Student: The target is SH2 domain-containing protein 1A: MEKVSVYHGNISREMGEKLLSDAGKDGSYLLRDSETMPGMYCLCVLHKNLVYTYRVHQTSTGSWTAEAAPGVTRRLFRKVQNLISAYEKPNQGIATHLQHPVERTVTKIV
The starting antibody Fv, numbered sequentially along each chain, is: VH: EVQLVESGGGVVQPGGSLRLSCAVSGFNFSDASMHWVRQAPGKGLDWVSLISAGGDNIYYADSVKGRFTISRDSSKNSLYLQMNSLRTEDTALYYCAKHDWGEYSYGPYGFAIWGQGTMVTVSS VL: DIQMTQSPSSLSASVGDRVTITCRASQSIEFYLNWYQQKPGKAPKLLIYVFNTLQSGVPSRFSGSGSGTDFTLTISSLQPEDFATYYCQQEWNYPYTFGPGTKVDIK

This is the structural model for those sequences.
């Protein structure tokens, strides 16, 4: 997870929404920790100025999955990067496809 | 506040048809996936069908597939279940139900919101 | 389809007893397990979702545990209002399925 550039760690829901709103482009997205469920992640996507949030987690066998749309067959991915790539395609069951990564800010190097 | 109110139940002969309705108030219906769950008298709960918020994803339990049609009308805040070719084993109290997704836009958090049900009796 | 079983099918207990109800899935459902309480003539009431999270307004004497295929609902000190039928339900894959129920009666 730490190798994923759009993963912001334990930032709050409000901070995640602020980062997406500041980016302002439809299809801006990031990953963060869930505030309510340890071991779960939130894939957050900006669409029409609303933030849509999807559960992402690793299964007991090491695969990754997202809860995207009701009625859509569950998909399992070997790596979280494969999950992200799959949802970069249109019409995959989220509000809009992933278009503009909001990467965590790299703090200065001395 | 939040309410789901089912109607349209009744007594019908085998092979007959009924259309159930679920009137929704107190939340944004156009954003919600909706479910039908039934319970035969003295029996357990039996999931029937779902329809996604946009209406583009629909699933049915095998026992009703091909006979029941779930639909929604966002302008009327209403969920429907058209039941054709009814059988005696379809006799049940039919609930409409809604997930509560917490911090997520989609995903199962159980059925937090239920109606009181409408009774369907299929008998000769 | 994922089949859900519950044990026991019924039990009798006294007020103040610790009660445990088990739920088993025919395949792994990870943590996608919910518990409902139903009293006669009433709609089911969600107690626990995502295997161990209490729904708002549910007393802390209710708890859930387990993972994968085996899950437990525990009532630490049974109260008069807890005599009901309890159902587990999986939300891992469609179709969603319920356990057959466990009836908790007064002894």
């Amino acid at each position: 997870m730490e190798k994923v550039s759009v993963y912001h760690g334990n930032i709050s829901r409000e901070m995640g929404e602020k980062l997406l709103s500041d980016a302002g482009k439809d299809g801006s997205y990031l990953l963060r920790d869930s505030e309510t469920m340890p071991g779960m992640y939130c894939l957050c996507v900006l669409h029409k100025n609303l933030v849509y949030t999807y559960r992402v987690h690793q299964t007991s066998t090491g695969s990754w999955t997202a809860e995207a749309a009701p009625g859509v067959t569950r998909r399992l991915f070997r790596k979280v990067q494969n999950l992200i790539s799959a949802y970069e395609k249109p019409n995959q069951g989220i509000a809009t496809h992933l278009q503009h990564p909001v990467e965590r800010t790299v703090t200065k190097i001395v | 506040e939040v309410q789901l109110v089912e109607s349209g139940g009744g007594v019908v002969q085998p092979g007959g048809s009924l259309r159930l309705s679920c009137a929704v108030s107190g939340f944004n219906f156009s954003d919600a996936s909706m479910h039908w769950v039934r319970q035969a008298p003295g029996k357990g709960l039996d999931w029937v069908s779902l329809i996604s918020a946009g209406g583009d994803n629909i699933y049915y339990a095998d026992s009703v597939k091909g006979r029941f049609t779930i639909s929604r009308d966002s302008s009327k805040n209403s969920l429907y279940l058209q039941m054709n070719s009814l059988r005696t084993e379809d006799t049940a109290l039919y609930y409409c139900a809604k997930h509560d997704w917490g911090e997520y836009s989609y995903g199962p958090y159980g059925f937090a919101i239920w109606g009181q049900g409408t009774m369907v009796t299929v008998s000769s | 389809d994922i089949q859900m079983t519950q044990s026991p099918s019924s039990l009798s207990a006294s007020v103040g007893d610790r009660v445990t109800i088990t739920c088993r899935a025919s395949q792994s459902i990870e943590f996608y397990l919910n518990w409902y309480q139903q009293k006669p003539g009433k709609a089911p009431k969600l107690l626990i979702y995502v295997f161990n999270t209490l729904q708002s307004g549910v007393p802390s004497r209710f708890s859930g545990s387990g993972s994968g295929t085996d899950f437990t609902l525990t009532i630490s000190s049974l109260q008069p209002e807890d005599f009901a039928t309890y159902y587990c339900q999986q939300e891992w894959n469609y179709p969603y399925t319920f356990g057959p129920g466990t009836k908790v009666d007064i002894k």

Tutor: All structures and binding effects here come from computation, not measurement.

Student: Would the binder bind better or worse after VH S33A and Y106Q?

Tutor: Neither, it is predicted to be similar. VH A33 still touches target P70. In CDR-H3, glutamine gives up the tyrosine's packing on target Y54 and A68 to P70, but VH H99 and W101 gain nearby contacts, perhaps compensating. The starting design remains the reference.

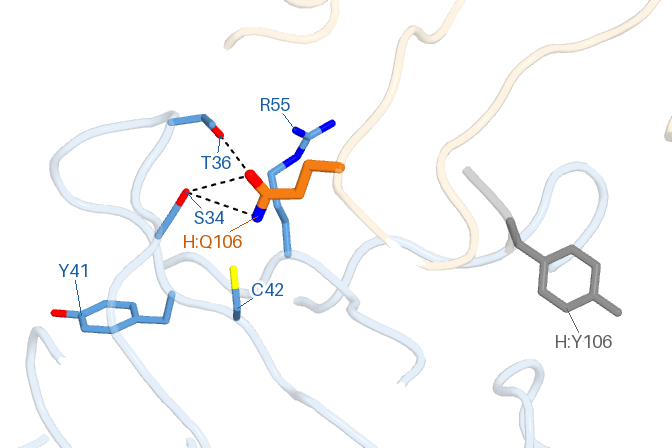
VH Y106Q near target T36 and R55, with the old binder overlaid on the new pose, old side chain gray, new orange and target residues blue. In every panel, a dashed line is a polar contact in that particular model; only those that persist from model to model count as bonds in the text.

Student: How would binding shift with VH L50F and G107L?

Tutor: It would likely weaken. VH F50 still meets target G71, and L107 adds packing on target M37 and E67, but neighboring VH Y104 and S105 lose contacts. The extra bulk may displace the loop.

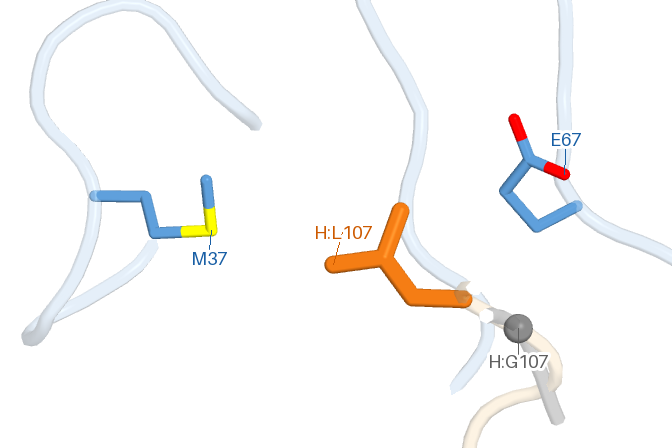
VH G107L with target M37 and E67.

Student: Rate VH S33G and Y59F with VL V50Y.

Tutor: Neutral, most likely. VH G33 scarcely reaches target P70, and F59, lacking a hydroxyl, loses hydrogen bonds to target G71 and T73. VL Y50 extends from target M37 to M40 as the pose shifts, possibly offsetting those losses.

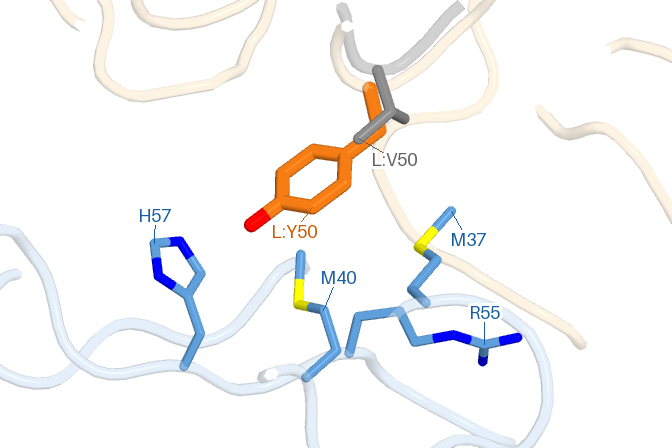
VL V50Y with target M37, M40, R55 and H57.

Student: Is VH W101M with VL Y32M an improvement over the reference?

Tutor: No, it's a large predicted step backward. VH M101 leaves target P70. VL Y32, in CDR-L1, packs against and hydrogen-bonds to target H57, E67 and R74, whereas methionine only touches target R55. Either lost aromatic could be responsible.

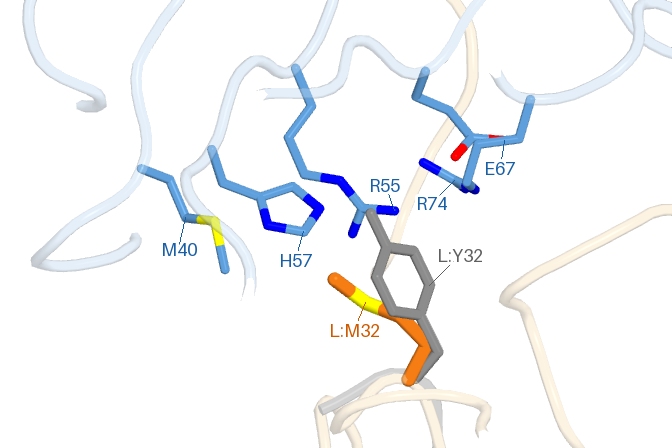
VL Y32M with target R55, H57, E67 and R74.

Student: Is VH Y106N with Y109R worse than the reference?

Tutor: No, it is predicted to be equivalent. VH N106 trades packing on target A68 to P70 for a backbone hydrogen bond with target T53. VH R109 brings positive charge near target R55, apparently tolerably.

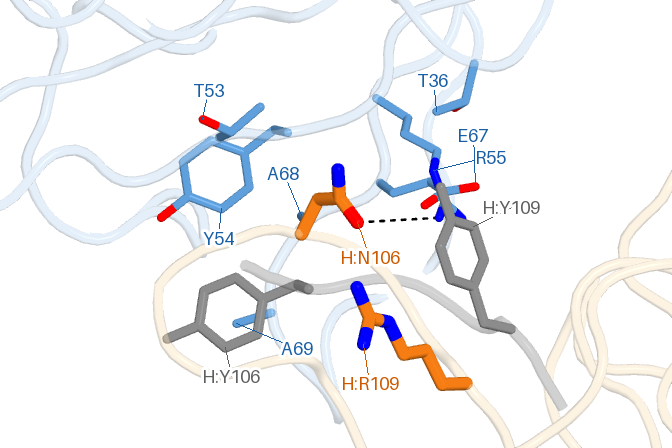
VH Y106N and Y109R with target T53, Y54 and R55.

Student: Better or worse after VH Y109D with VL S28V and Y94F?

Tutor: Worse, the prediction says. VH 109 and VL 28 only graze the target before and after. VL F94 still packs on target G71 but cannot hydrogen-bond to its backbone, a plausible cost, though VH Y106 also loses packing.

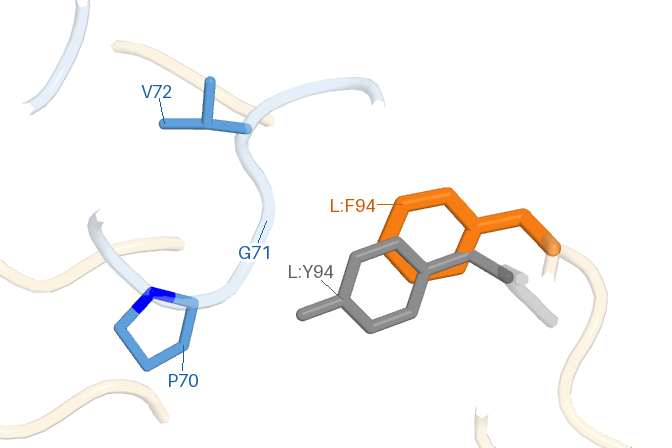
VL Y94F with target P70, G71 and V72.

Student: How would binding shift with VH L50P, Y59F and Y104E?

Tutor: It would likely weaken. The pose moves, and VH P50 and F59 both leave target G71. Glutamate at VH 104 loses the ring's packing across target C42 and T53 to R55, a surface that may suit an aromatic better than a charge.

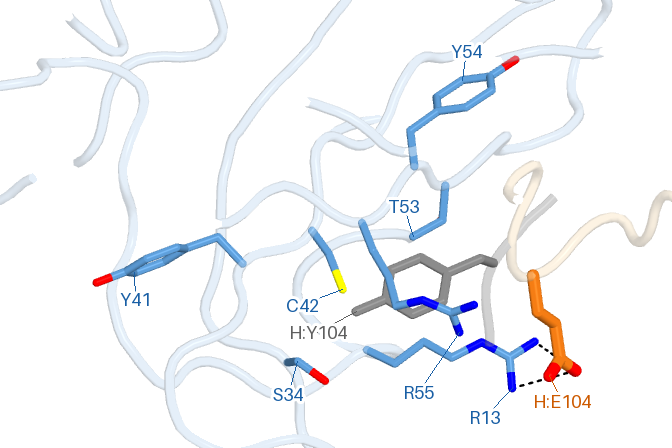
VH Y104E with target R13, C42, T53, Y54 and R55.

Student: Rate VH Y109E with VL Y32W and W92Y.

Tutor: Very harmful, most likely. No reliable pose emerges, so the new contacts are unknown. In the reference, VL Y32 and W92 both engage target R74, and exchanging their rings may spoil that fit.

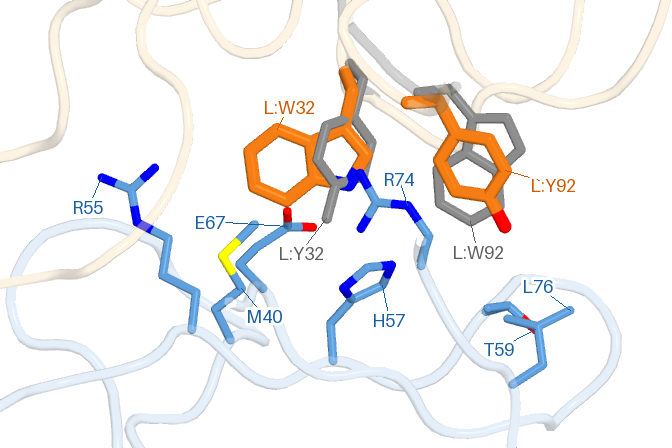
VL Y32W and W92Y with target H57, E67 and R74.

Student: Do VH Y106Q, P108S and A112G improve on the reference?

Tutor: Yes, a predicted improvement, and all three carry forward. Unlike proline, serine has a backbone NH, and the VH S108 backbone now hydrogen-bonds to target R55 and E67. VH Q106 pairs its backbone with target T53, W101 spreads over target E67 to A69, and G112 makes no contact. The freed backbone may help, but no edit is isolated.

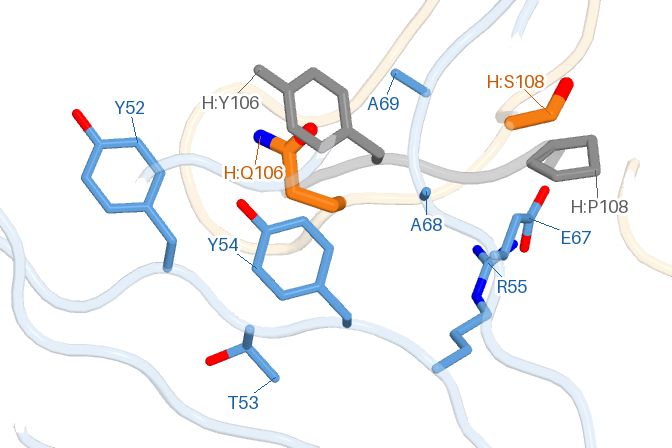
VH Y106Q and P108S with target T53, Y54, R55 and E67.

Student: Is VH S33A with E103Q worse than this new reference?

Tutor: No, it should be equivalent. VH A33 keeps target P70, and VH 103 just brushes target Y52, charged or not. Neither edit is kept.

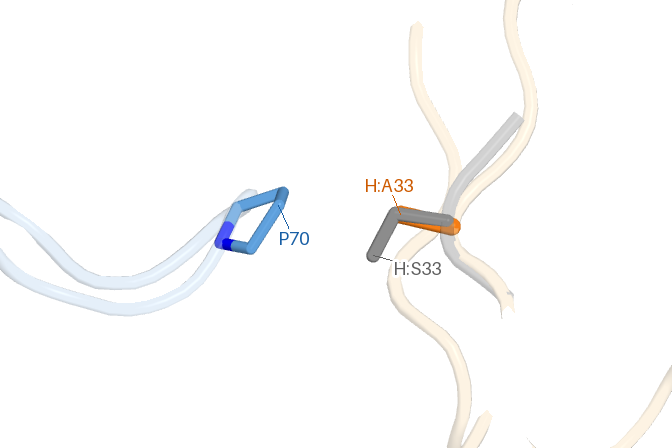
VH S33A with target P70.

Student: Better or worse after VH D31K, S33A and Y109R?

Tutor: Better, by prediction, so this becomes the reference. The contacts don't explain it: VH K31 and R109 have no stable target partner, A33 stays on target P70, and VL Y94 loses packing on target G71. The added positive charge might act indirectly.

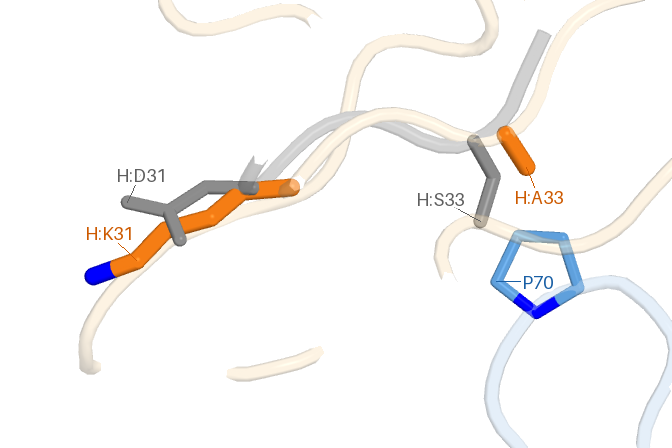
VH S33A and D31K with target P70.

Student: How would binding shift with VH F111I and VL F51A?

Tutor: It would probably strengthen, and both edits are kept. VH 111 stays off the target. VL A51 largely relinquishes target M37, while neighboring VL N52 gains a hydrogen bond to the target T36 backbone. Removing the ring may let CDR-L2 settle closer, although VL Y32 loses target R74 and VH Y59 its bond to target T73.

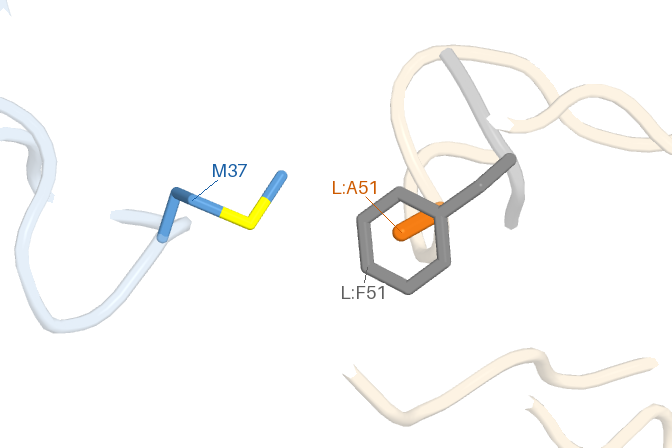
VL F51A with target M37.

Student: Rate VH A33I, N57Y and Q106D.

Tutor: Very harmful, most likely. VH I33 keeps target P70 and Y57 adds target V72, but VH L50 and H99 lose P70, suggesting crowding. VH D106 abandons target T53 and Y54 for hydrogen bonds to T36 and R55, apparently a poor exchange.

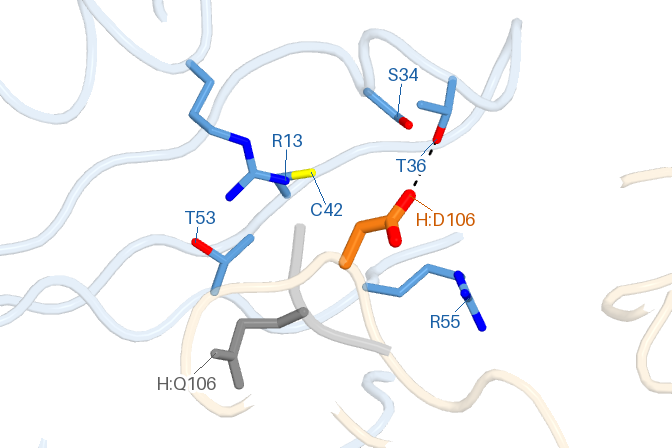
VH Q106D with target T36, T53 and R55, the old binder overlaid on the new pose.

Student: Do VH Y59G and Y104S with VL E30Q improve on the reference?

Tutor: No, they're a large predicted step backward. VH G59 loses target G71 entirely. VH S104 keeps the backbone bond with target T53 but not the packing on target L50 and Y52. VL Q30 retains only the backbone bond to target S60. Each edit removes something, so the cost may be shared.

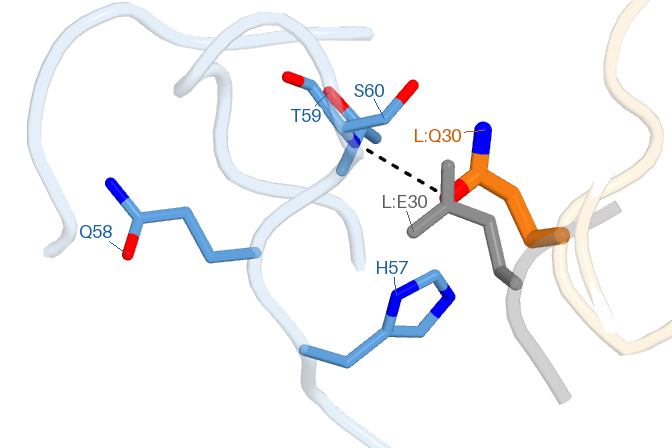
VL E30Q with target H57, T59 and S60.

Student: Is the VH N57P, G107Y and S108A variant worse than the reference?

Tutor: Yes, it is predicted to be much worse. VH P57 still touches target G71. VH Y107 packs on target R55 and E67, but A108 loses the backbone bond to R55 and W101 loses E67. As with leucine earlier, bulk at VH 107 may disturb the loop, though neither variant tests it alone.

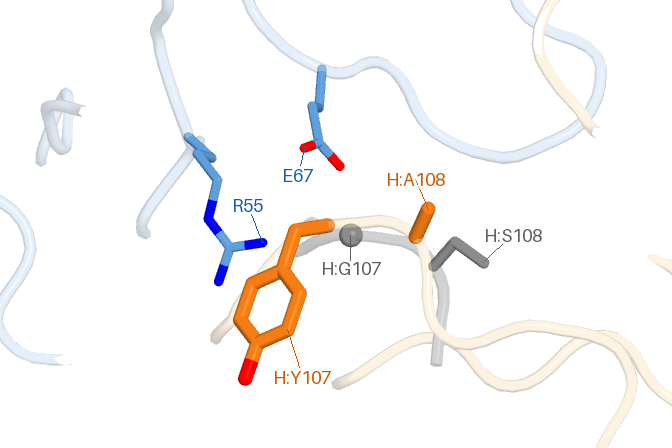
VH G107Y and S108A with target R55 and E67.

Student: Which design is best overall?

Tutor: The one carrying VH D31K, S33A, Y106Q, P108S, Y109R, F111I and A112G with VL F51A. It is predicted to bind far better than the start, with a confidently modelled interface: VH: EVQLVESGGGVVQPGGSLRLSCAVSGFNFSKAAMHWVRQAPGKGLDWVSLISAGGDNIYYADSVKGRFTISRDSSKNSLYLQMNSLRTEDTALYYCAKHDWGEYSQGSRGIGIWGQGTMVTVSS VL: DIQMTQSPSSLSASVGDRVTITCRASQSIEFYLNWYQQKPGKAPKLLIYVANTLQSGVPSRFSGSGSGTDFTLTISSLQPEDFATYYCQQEWNYPYTFGPGTKVDIK

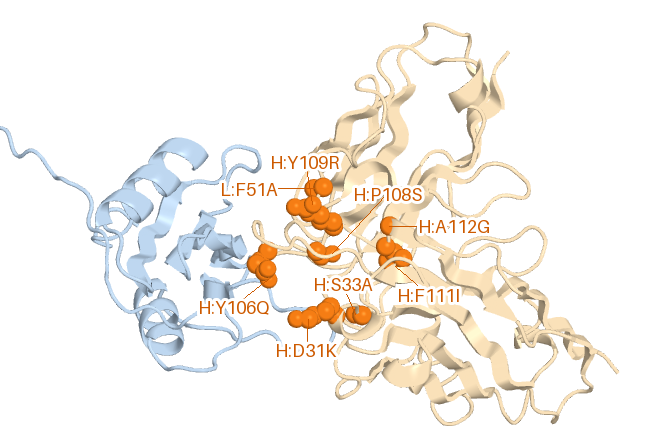
The whole final complex, target pale blue and binder pale orange, with side chains that differ from the start as orange spheres.

Student: What does this target want from a binder?

Tutor: The predictions favor a CDR-H3 whose backbone hydrogen-bonds to target T53, R55 and E67, with a neutral polar residue at VH 106, glycine at 107 and serine at 108. They favor aromatics around it: VH Y104 on target L50 and Y52, VH W101 over target E67 to P70, and VL Y32 and W92 around target H57. VH Y59 and VL Y94 offer hydroxyls to the target G71 backbone, VL E30 holds target S60, and small residues suit VH 33 and VL 51.

They disfavor stripping those aromatics, adding bulk at VH 33 or 107, and placing acids at VH 104, 106 or 109. Since the edits come in groups, each preference remains an inference.